Reading an antibody interface with a DUF5615 family PIN-like protein

The target, a DUF5615 family PIN-like protein from Halobacteria: MARVQFLADEHIPGPFLTAVDSLGYEVLRVKDEFSEGTADRRLLEFGRETGRVVLTCDTRFTIVDNDIVTDHGGVIYADQAFLQTNPEDAANGIDRIATTMPADEIIENEFYLSDWV

The starting antibody Fv: VH: QVQLQQPGAELVKPGASVKLSCKASGYTFSSDQMHWVKQRPGRGLEWIGRIEPHSGRTAYNEKFKSKATLTVDKPSSTAYMALSSLTSADSAVYYCARLVLSKEDLGLYWGQGTTLTVSS VL: QAVVTQESALTTSPGETVTLTCRSSTGAVAENYWVNWVQEKPDHLFTGLIGGVSIRAPGVPARFSGSLIGDKAALTITGGQTEDEAIYFCALSRGKTMVFGGGTKLTVL

A model of the two together, with the target as the first chain:
């Protein structure tokens, strides 16, 4: 079975992404794949199209023009300071979401990493 | 320690609407889901829908899409289910049930149910 | 819409092992399902036992275990107790919707 894949927004710290990668997850970084200024809606659509869960520190990421965008591949909200100070614990939280939740329950759903650490 | 408090009974007339409440205590809303379930004697349990309290996102059983509306008031930690155009078929016990989604708990925690009677 | 089927009734004895099953009309219950097992005792007392196929809720005795057996979800009670006499429901989730089975009345003699 294919492992869950991720799309990390530009504020996600490198050491945390290294820890996630070391657990066997593919992570694409927004800054490597998209032009600066790419709209959040486009990133959510890309996540749906490619089966990637968005990792972000912005808890309003799915709110566009006062609507909640639901057609996405899943979103995980993290606290940037926690990612910087506890990258391995945070990566274990990512792994726990990915291994506990069926893919159908990740798609179009939103998670707070703090509940899984 | 999770507790869901529901009113024990509601009596309403046919054609009216009702808003059933489910107050969560001992816990703050997070990644969990609030589910609503209908129970009638001899008809088992019917899932009505769910709401994610943090975002307000909902999913409904198609059978109930035109009957039920789920909302949340975050400051009071209270979930609501509004039922419209009530008929005698809506007489039932209605439960809220919270699905916890966390590292340490994937439990489904139930309220005691509200008995709704729709009668002239 | 899916129909979820459980045994209507089962009888066991204290100390015995019993397995309750939960089948979906739309196909095999596989790892992509979310499975809940719920116990109903008299006066509408509902207790969530198992979530995510096999994960016991906090405080649920170790004699309760959830699994997939063949095409079905299963709840196994190992060394059943008289207080385990109850009605047991499974709930299957896939594609954002949840469907309850009809419930199994377990009698412990």
């Amino acid at each position: 079975m294919a492992r869950v894949q991720f799309l990390a927004d530009e504020h996600i710290p490198g050491p945390f992404l290294t820890a996630v990668d070391s657990l066997g997850y593919e992570v694409l970084r927004v800054k490597d794949e998209f032009s600066e200024g790419t709209a959040d809606r486009r990133l959510l659509e890309f996540g749906r199209e490619t089966g990637r869960v968005v990792l972000t520190c912005d808890t309003r990421f799915t709110i566009v023009d006062n609507d909640i965008v639901t057609d996405h591949g899943g979103v995980i909200y993290a606290d940037q300071a926690f990612l910087q100070t506890n990258p391995e614990d945070a990566a274990n939280g990512i792994d726990r979401i990915a291994t506990t939740m069926p893919a159908d329950e990740i798609i179009e759903n939103e998670f707070y990493l703090s509940d899984w650490v | 320690q999770v507790q869901l408090q529901q009113p024990g009974a509601e009596l309403v007339k046919p054609g009216a609407s009702v808003k059933l409440s489910c107050k969560a205590s001992g816990y703050t809303f997070s990644s969990d889901q609030m589910h609503w379930v209908k129970q009638r004697p001899g008809r088992g349990l019917e899932w009505i829908g769910r709401i994610e309290p943090h975002s307000g996102r909902t999913a409904y059983n198609e059978k109930f899409k035109s009957k039920a509306t789920l909302t949340v008031d975050k400051p009071s930690s209270t979930a609501y289910m509004a039922l419209s155009s009530l008929t005698s078929a809506d007489s039932a016990v209605y439960y809220c049930a919270r699905l916890v989604l966390s590292k340490e708990d994937l439990g489904l925690y139930w309220g005691q149910g509200t008995t709704l009677t729709v009668s002239s | 819409q899916a129909v979820v089927t459980q045994e209507s009734a089962l009888t066991t004895s204290p100390g015995e092992t019993v397995t309750l099953t939960c089948r979906s009309s739309t196909g095999a219950v596989a790892e992509n399902y979310w499975v809940n097992w719920v116990q109903e005792k008299p006066d509408h007392l509902f207790t969530g036992l198992i979530g995510g196929v096999s994960i016991r809720a906090p405080g649920v005795p170790a004699r309760f275990s959830g699994s997939l057996i063949g095409d079905k979800a299963a709840l196994t009670i190992t060394g059943g107790q008289t207080e385990d006499e109850a009605i047991y429901f499974c709930a299957l989730s896939r594609g954002k919707t949840m469907v309850f089975g009809g419930g199994t009345k377990l009698t412990v003699l």

Numbering is sequential along each chain. Antibody residues are marked heavy or light, and all others belong to the target. Every structure and binding effect here is computed by a model, not measured.

The site runs mainly from R96 to V117. It combines the acidic D104, E105, E108, E110 and D115 with the hydrophobic M101, F111, Y112 and W116. The starting design is our first reference.

What do heavy S55T, heavy K103S and light Y33D do together?

Prediction: Computed binding goes down sharply, and no reliable pose emerges. Heavy S55 and light Y33 only graze the target, whereas heavy K103 lies against R96, W116 and V117. Shortening that lysine may be costly, but the changes cannot be separated.

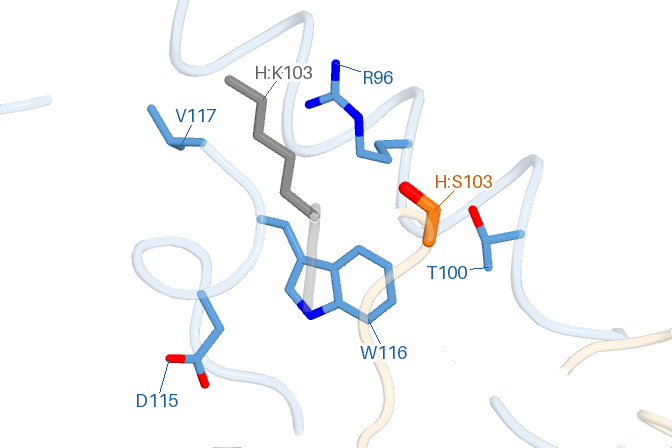
Heavy K103S overlaid on the earlier pose near R96, W116 and V117, with the old side chain gray, the new orange and target residues blue. These views use one predicted model apiece and draw its polar contacts as dashes; a bond that most other predictions lack is treated as absent in the text.

What about heavy S30I, S31H and L101V with light S93A?

Prediction: The modelled interface deteriorates, leaving the pose uncertain. Heavy S31 hydrogen-bonds to D115 and the Y112 backbone, where histidine may be too bulky. Valine may also fall short of M101 and W116, which heavy L101 reaches.

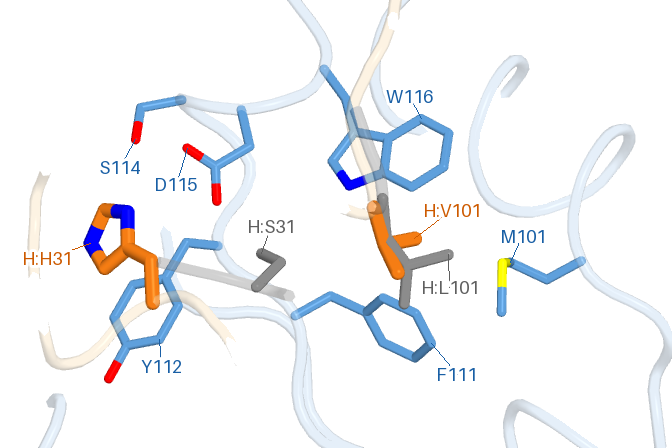
Heavy S31H and L101V with M101, Y112, D115 and W116.

How does light R94W fare alone?

Prediction: It is predicted to be strongly deleterious. The arginine, in CDR-L3, forms a salt bridge with D104 that neutral tryptophan cannot make. The model finds no dependable pose, which suggests that this charge pair matters.

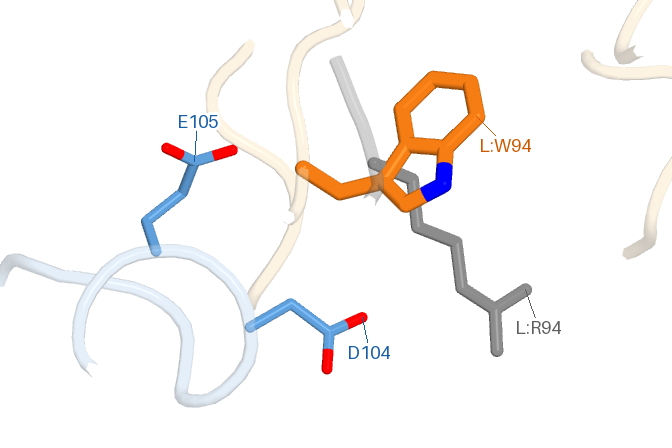
Light R94W overlaid on the earlier pose beside D104 and E105.

And heavy K103P?

Prediction: Predicted binding is greatly reduced, with no settled pose. Despite the nearby positive R96, this CDR-H3 lysine provides packing and a backbone hydrogen bond to D115. Proline is shorter, lacks an amide hydrogen and constrains the loop, so it could disturb both.

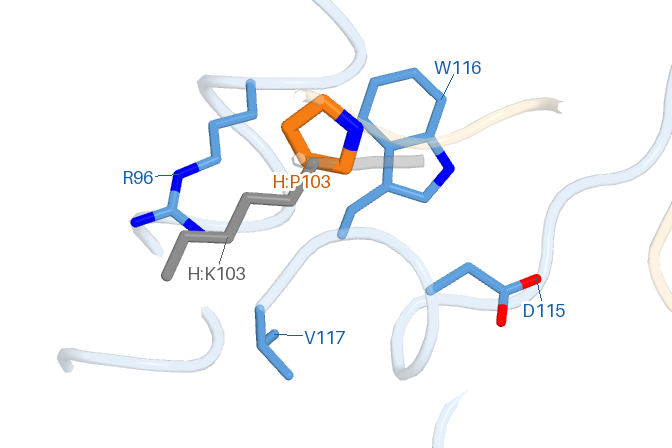
Heavy K103P with R96, D115, W116 and V117.

What follows from heavy S55R, heavy L106I and light K96R?

Prediction: Computed binding goes up, and this variant becomes the reference. Where serine hardly reached, heavy R55 forms a salt bridge with E110, rests on I68 and hydrogen-bonds to Y77 and the T59 backbone. Heavy I106 keeps T100 and adds W116. Light R96 loses the lysine's hydrogen bond to the I107 backbone, while light N32 gains one to D104. The credit belongs to the set.

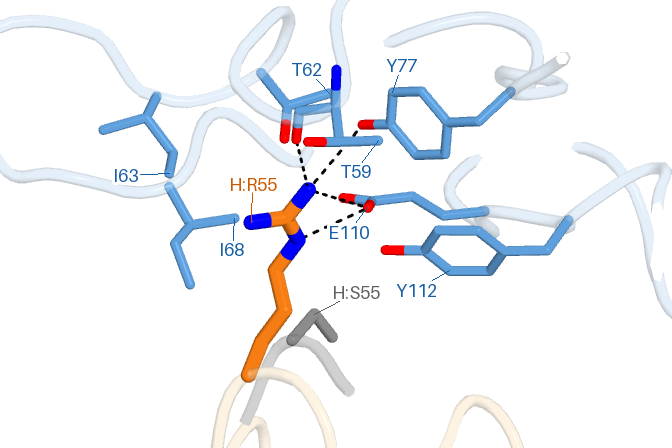
Heavy S55R with T59, I68, Y77 and E110.

What happens with heavy L101Y?

Prediction: It underperforms badly in silico. Leucine sits against M101 and W116, while tyrosine yields no trustworthy pose. The rigid ring may fit this spot poorly.

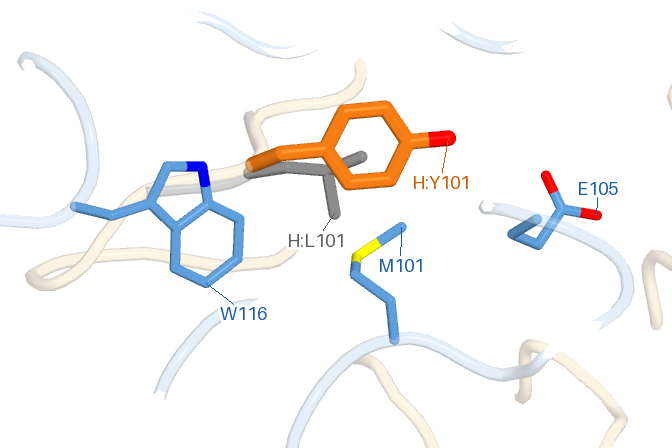
Heavy L101Y with M101, E105 and W116.

What does heavy F29Y do in CDR-H1?

Prediction: The modelled interface improves, giving a new reference. Phenylalanine has no lasting target contact, but tyrosine lies against D115, and its hydroxyl may suit that polar neighbour. Elsewhere, heavy R55 gains a hydrogen bond to Y112 and light G95 a backbone bond to D104, so a wider adjustment may contribute.

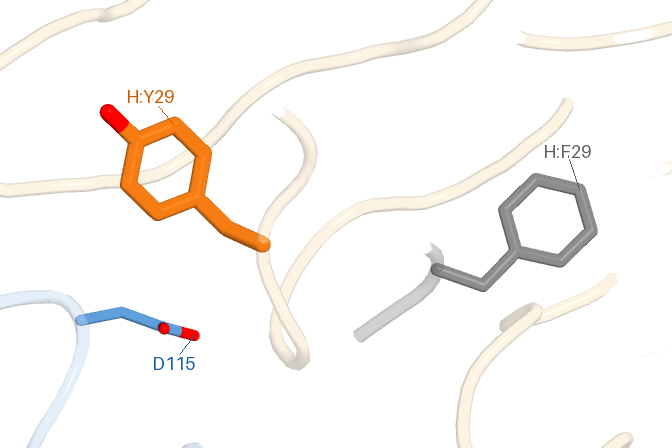
Heavy F29Y beside D115, with the old binder overlaid on the new pose.

How does heavy L101Y behave on this reference?

Prediction: Computed binding again goes down steeply. Leucine's packing on M101 and W116 gives way to an unresolved pose, so the result holds in both backgrounds.

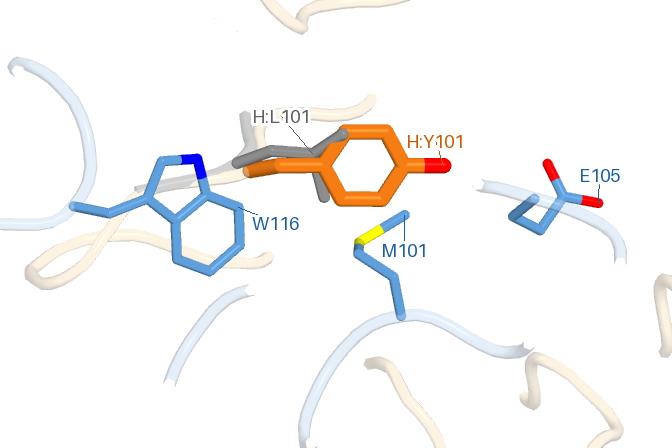
Heavy L101Y near M101, E105 and W116.

Suppose heavy L101Y comes with heavy S30E and I106L?

Prediction: The combination is predicted to be strongly deleterious. Heavy Y101 does touch M101 and W116, and heavy E30 keeps the serine's contacts with Y112 and D115. Heavy L106 trades W116 for T100, heavy K103 loses V117, and heavy E52 sits near the like-charged E110. Given its earlier results, the tyrosine is the leading suspect.

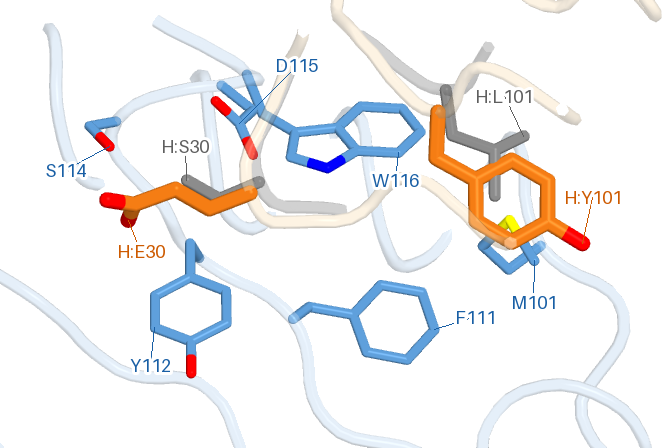
Heavy L101Y and S30E with M101, Y112, D115 and W116.

What of heavy Y29A and I106K with light Y33R and G95L?

Prediction: The modelled interface deteriorates severely, and no firm pose remains. Light G95 uses its backbone to bond with D104 and E105, an approach leucine could obstruct. The variant also removes the heavy Y29 ring from D115 and puts a charge where heavy I106 meets W116. Any of these could contribute.

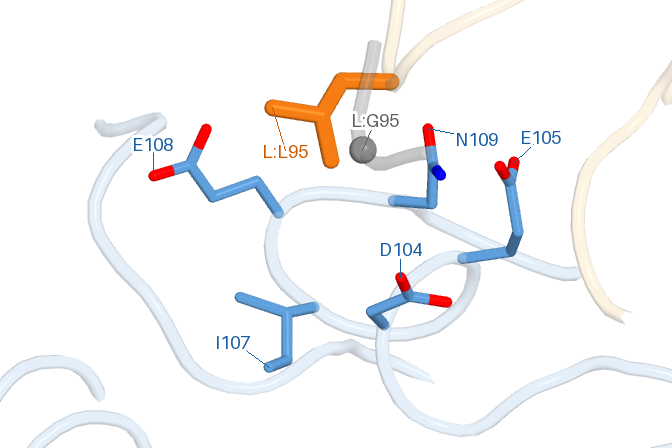
Light G95L with D104, E105, E108 and N109.

What results from heavy Y29F, S31K and L101S with light E31K?

Prediction: Predicted binding is much reduced, and the placement is unclear. The variant undoes a favourable tyrosine, replaces the hydrogen-bonding heavy S31 and strips away the leucine that meets M101 and W116. Extra positive charge does not make up for this, even at an acidic site.

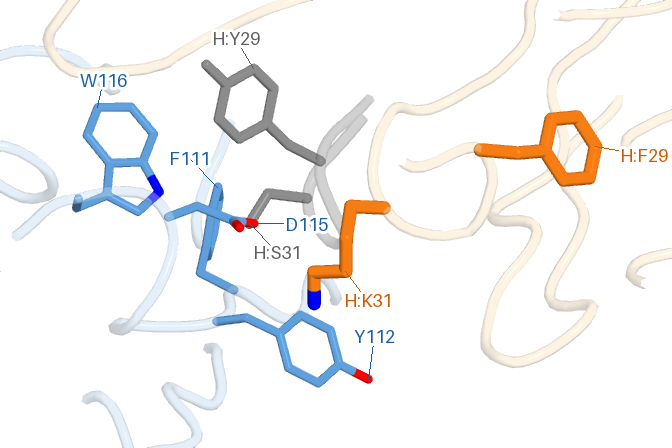
Heavy S31K and Y29F overlaid on the earlier pose near Y112, D115 and W116.

How do heavy S30E, E52L, R55S and R57P perform together?

Prediction: They outperform the reference by a wide margin in silico, and are all carried forward. In CDR-H2, both arginines give up salt bridges to E110. Heavy S55 hydrogen-bonds to it instead, heavy L52 packs against it, and heavy P57 only brushes the target. Heavy S31 gains contacts with F111 and W116, and heavy R50 bonds to the E108 backbone.

Removing the heavy E52 charge near E110 may relieve repulsion, and proline may steady the loop, but neither is tested alone. Salt bridges to E110 appear dispensable in this setting.

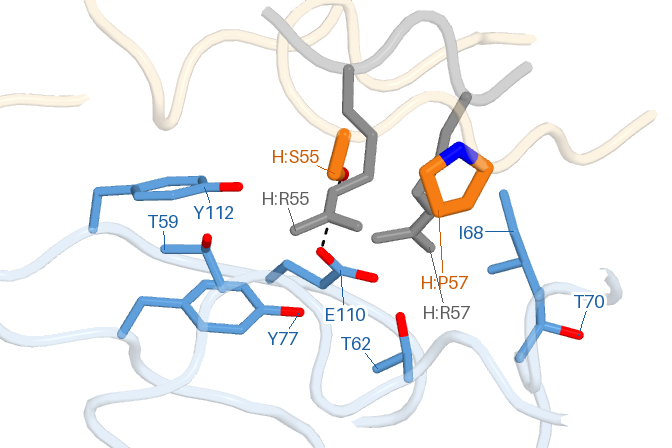
Heavy R55S and R57P with I68, T70, E110 and Y112.

Where do heavy G56S, heavy P57I and light Y33E lead?

Prediction: Computed binding goes down a long way. Heavy I57 gains packing on I68 and T70, heavy S56 stays clear of the target, and light E33 still just skims P102. Light R94, however, loses its salt bridge to D104. That loss or an altered CDR-H2 shape may outweigh the added packing.

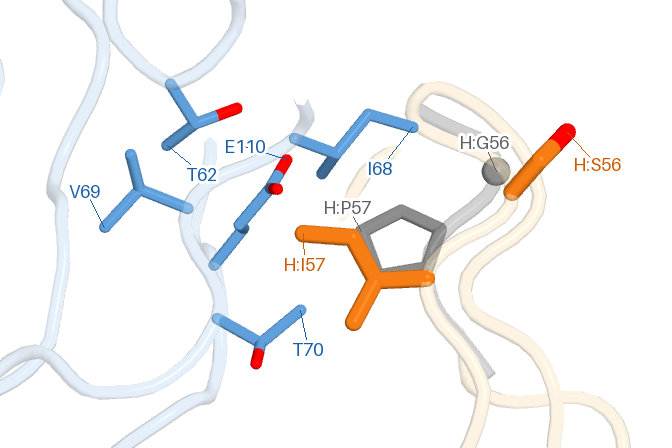
Heavy P57I and G56S with I68, T70 and E110.

What about heavy L101F with light Y33W, R94M and G95T?

Prediction: The variant underperforms heavily in silico and has no convincing pose. Methionine cannot keep the salt bridge from light R94 to D104, and threonine may crowd the backbone bonds of light G95. The heavy leucine against M101 and W116 changes too, so the cause is unassigned.

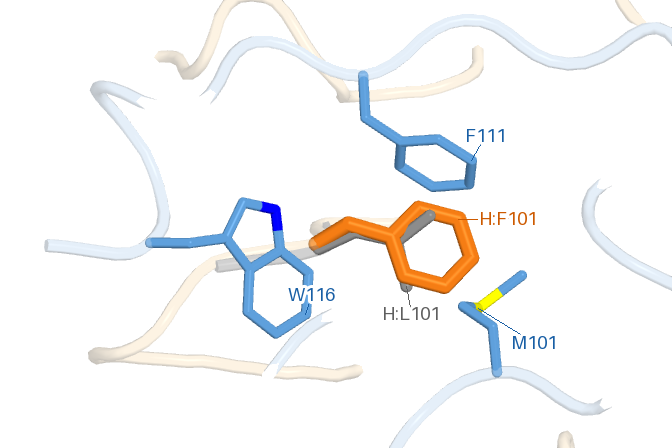
Heavy L101F with M101, F111 and W116.

What does heavy L101F do by itself?

Prediction: Predicted binding is sharply reduced. The ring keeps M101 and W116 and adds F111, and new hydrogen bonds form to N109 and E105. Yet heavy S31 loses its bond to W116, light N32 its bond to D104, and light R94 its backbone bond to E105. The larger side chain seems to shift the interface unfavourably.

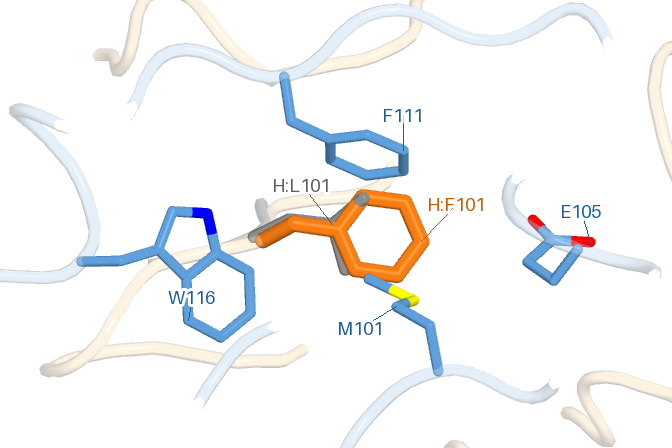
Heavy L101F with M101, E105, F111 and W116.

And heavy E30W, R50H and S102E with light R96F?

Prediction: The modelled interface deteriorates drastically, with no credible pose. Heavy R50 bonds to N109 and the E108 backbone, and light R96 forms a salt bridge with E108. Replacing both probably weakens that region, while glutamate at heavy 102 may repel the neighbouring D115.

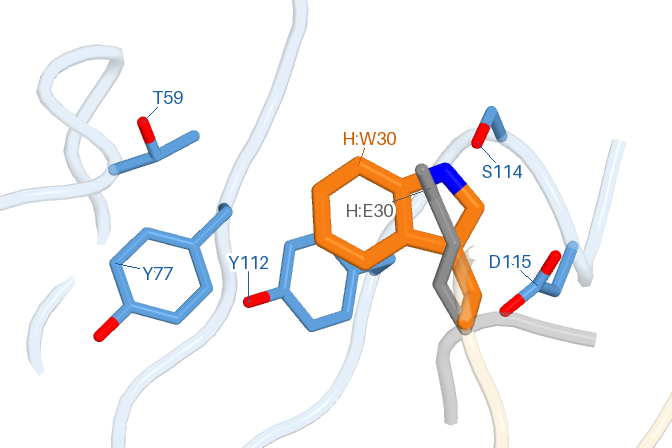
Heavy E30W overlaid on the earlier pose near Y77, Y112 and D115.

What is the effect of heavy E30A?

Prediction: It is predicted to be neutral, and the reference stays. Alanine keeps the packing on Y112 and the backbone hydrogen bond to D115, while removing a like charge near D115. The glutamate's carboxylate therefore seems to matter little.

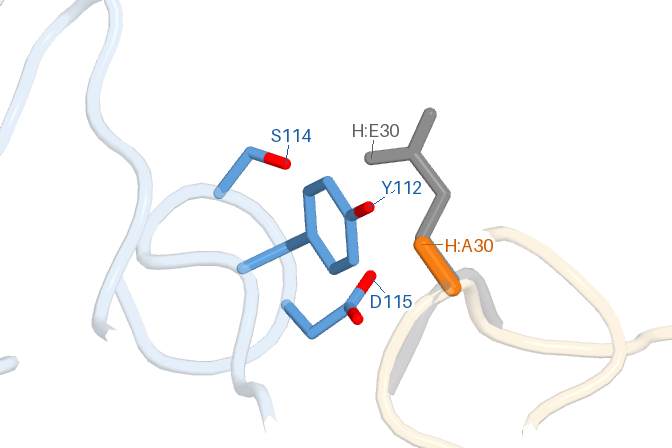
Heavy E30A with Y112, S114 and D115.

The best design comes from the variant with heavy S30E, E52L, R55S and R57P. It differs from the start by heavy F29Y, S30E, E52L, R57P and L106I and light K96R, with heavy 55 back at serine. Its predicted binding is greatly improved, and the model is confident of its interface.

Its sequences: VH: QVQLQQPGAELVKPGASVKLSCKASGYTYESDQMHWVKQRPGRGLEWIGRILPHSGPTAYNEKFKSKATLTVDKPSSTAYMALSSLTSADSAVYYCARLVLSKEDIGLYWGQGTTLTVSS VL: QAVVTQESALTTSPGETVTLTCRSSTGAVAENYWVNWVQEKPDHLFTGLIGGVSIRAPGVPARFSGSLIGDKAALTITGGQTEDEAIYFCALSRGRTMVFGGGTKLTVL

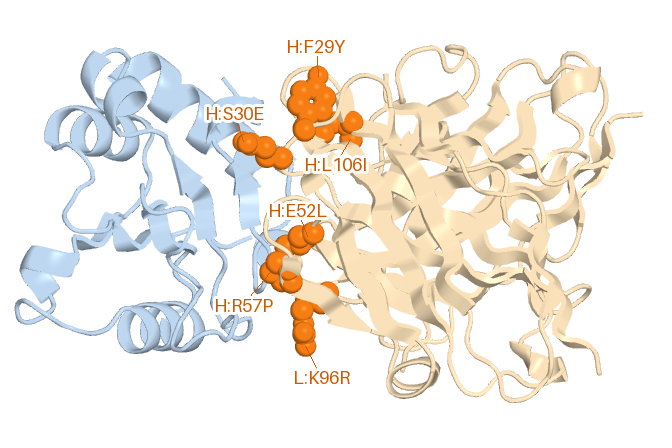
The final complex, with the target pale blue, the binder pale orange and side chains that differ from the start as orange spheres.

So what does this target want? The predictions favour leucine at heavy 101 against M101 and W116, lysine at heavy 103 along W116 and V117, arginine at light 94 facing D104, and tyrosine at heavy 29 beside D115. Single changes support each of these.

Less directly, they favour small residues at heavy 31 and light 95 for close hydrogen bonding, arginines at heavy 50 and light 96 near E108, and isoleucine at heavy 106 against W116. Around E110, the uncharged set of heavy L52, S55 and P57 does best, while heavy 30 accepts glutamate or alanine. The predictions argue against aromatic rings at heavy 101, proline at heavy 103, and giving up the salt bridge to D104.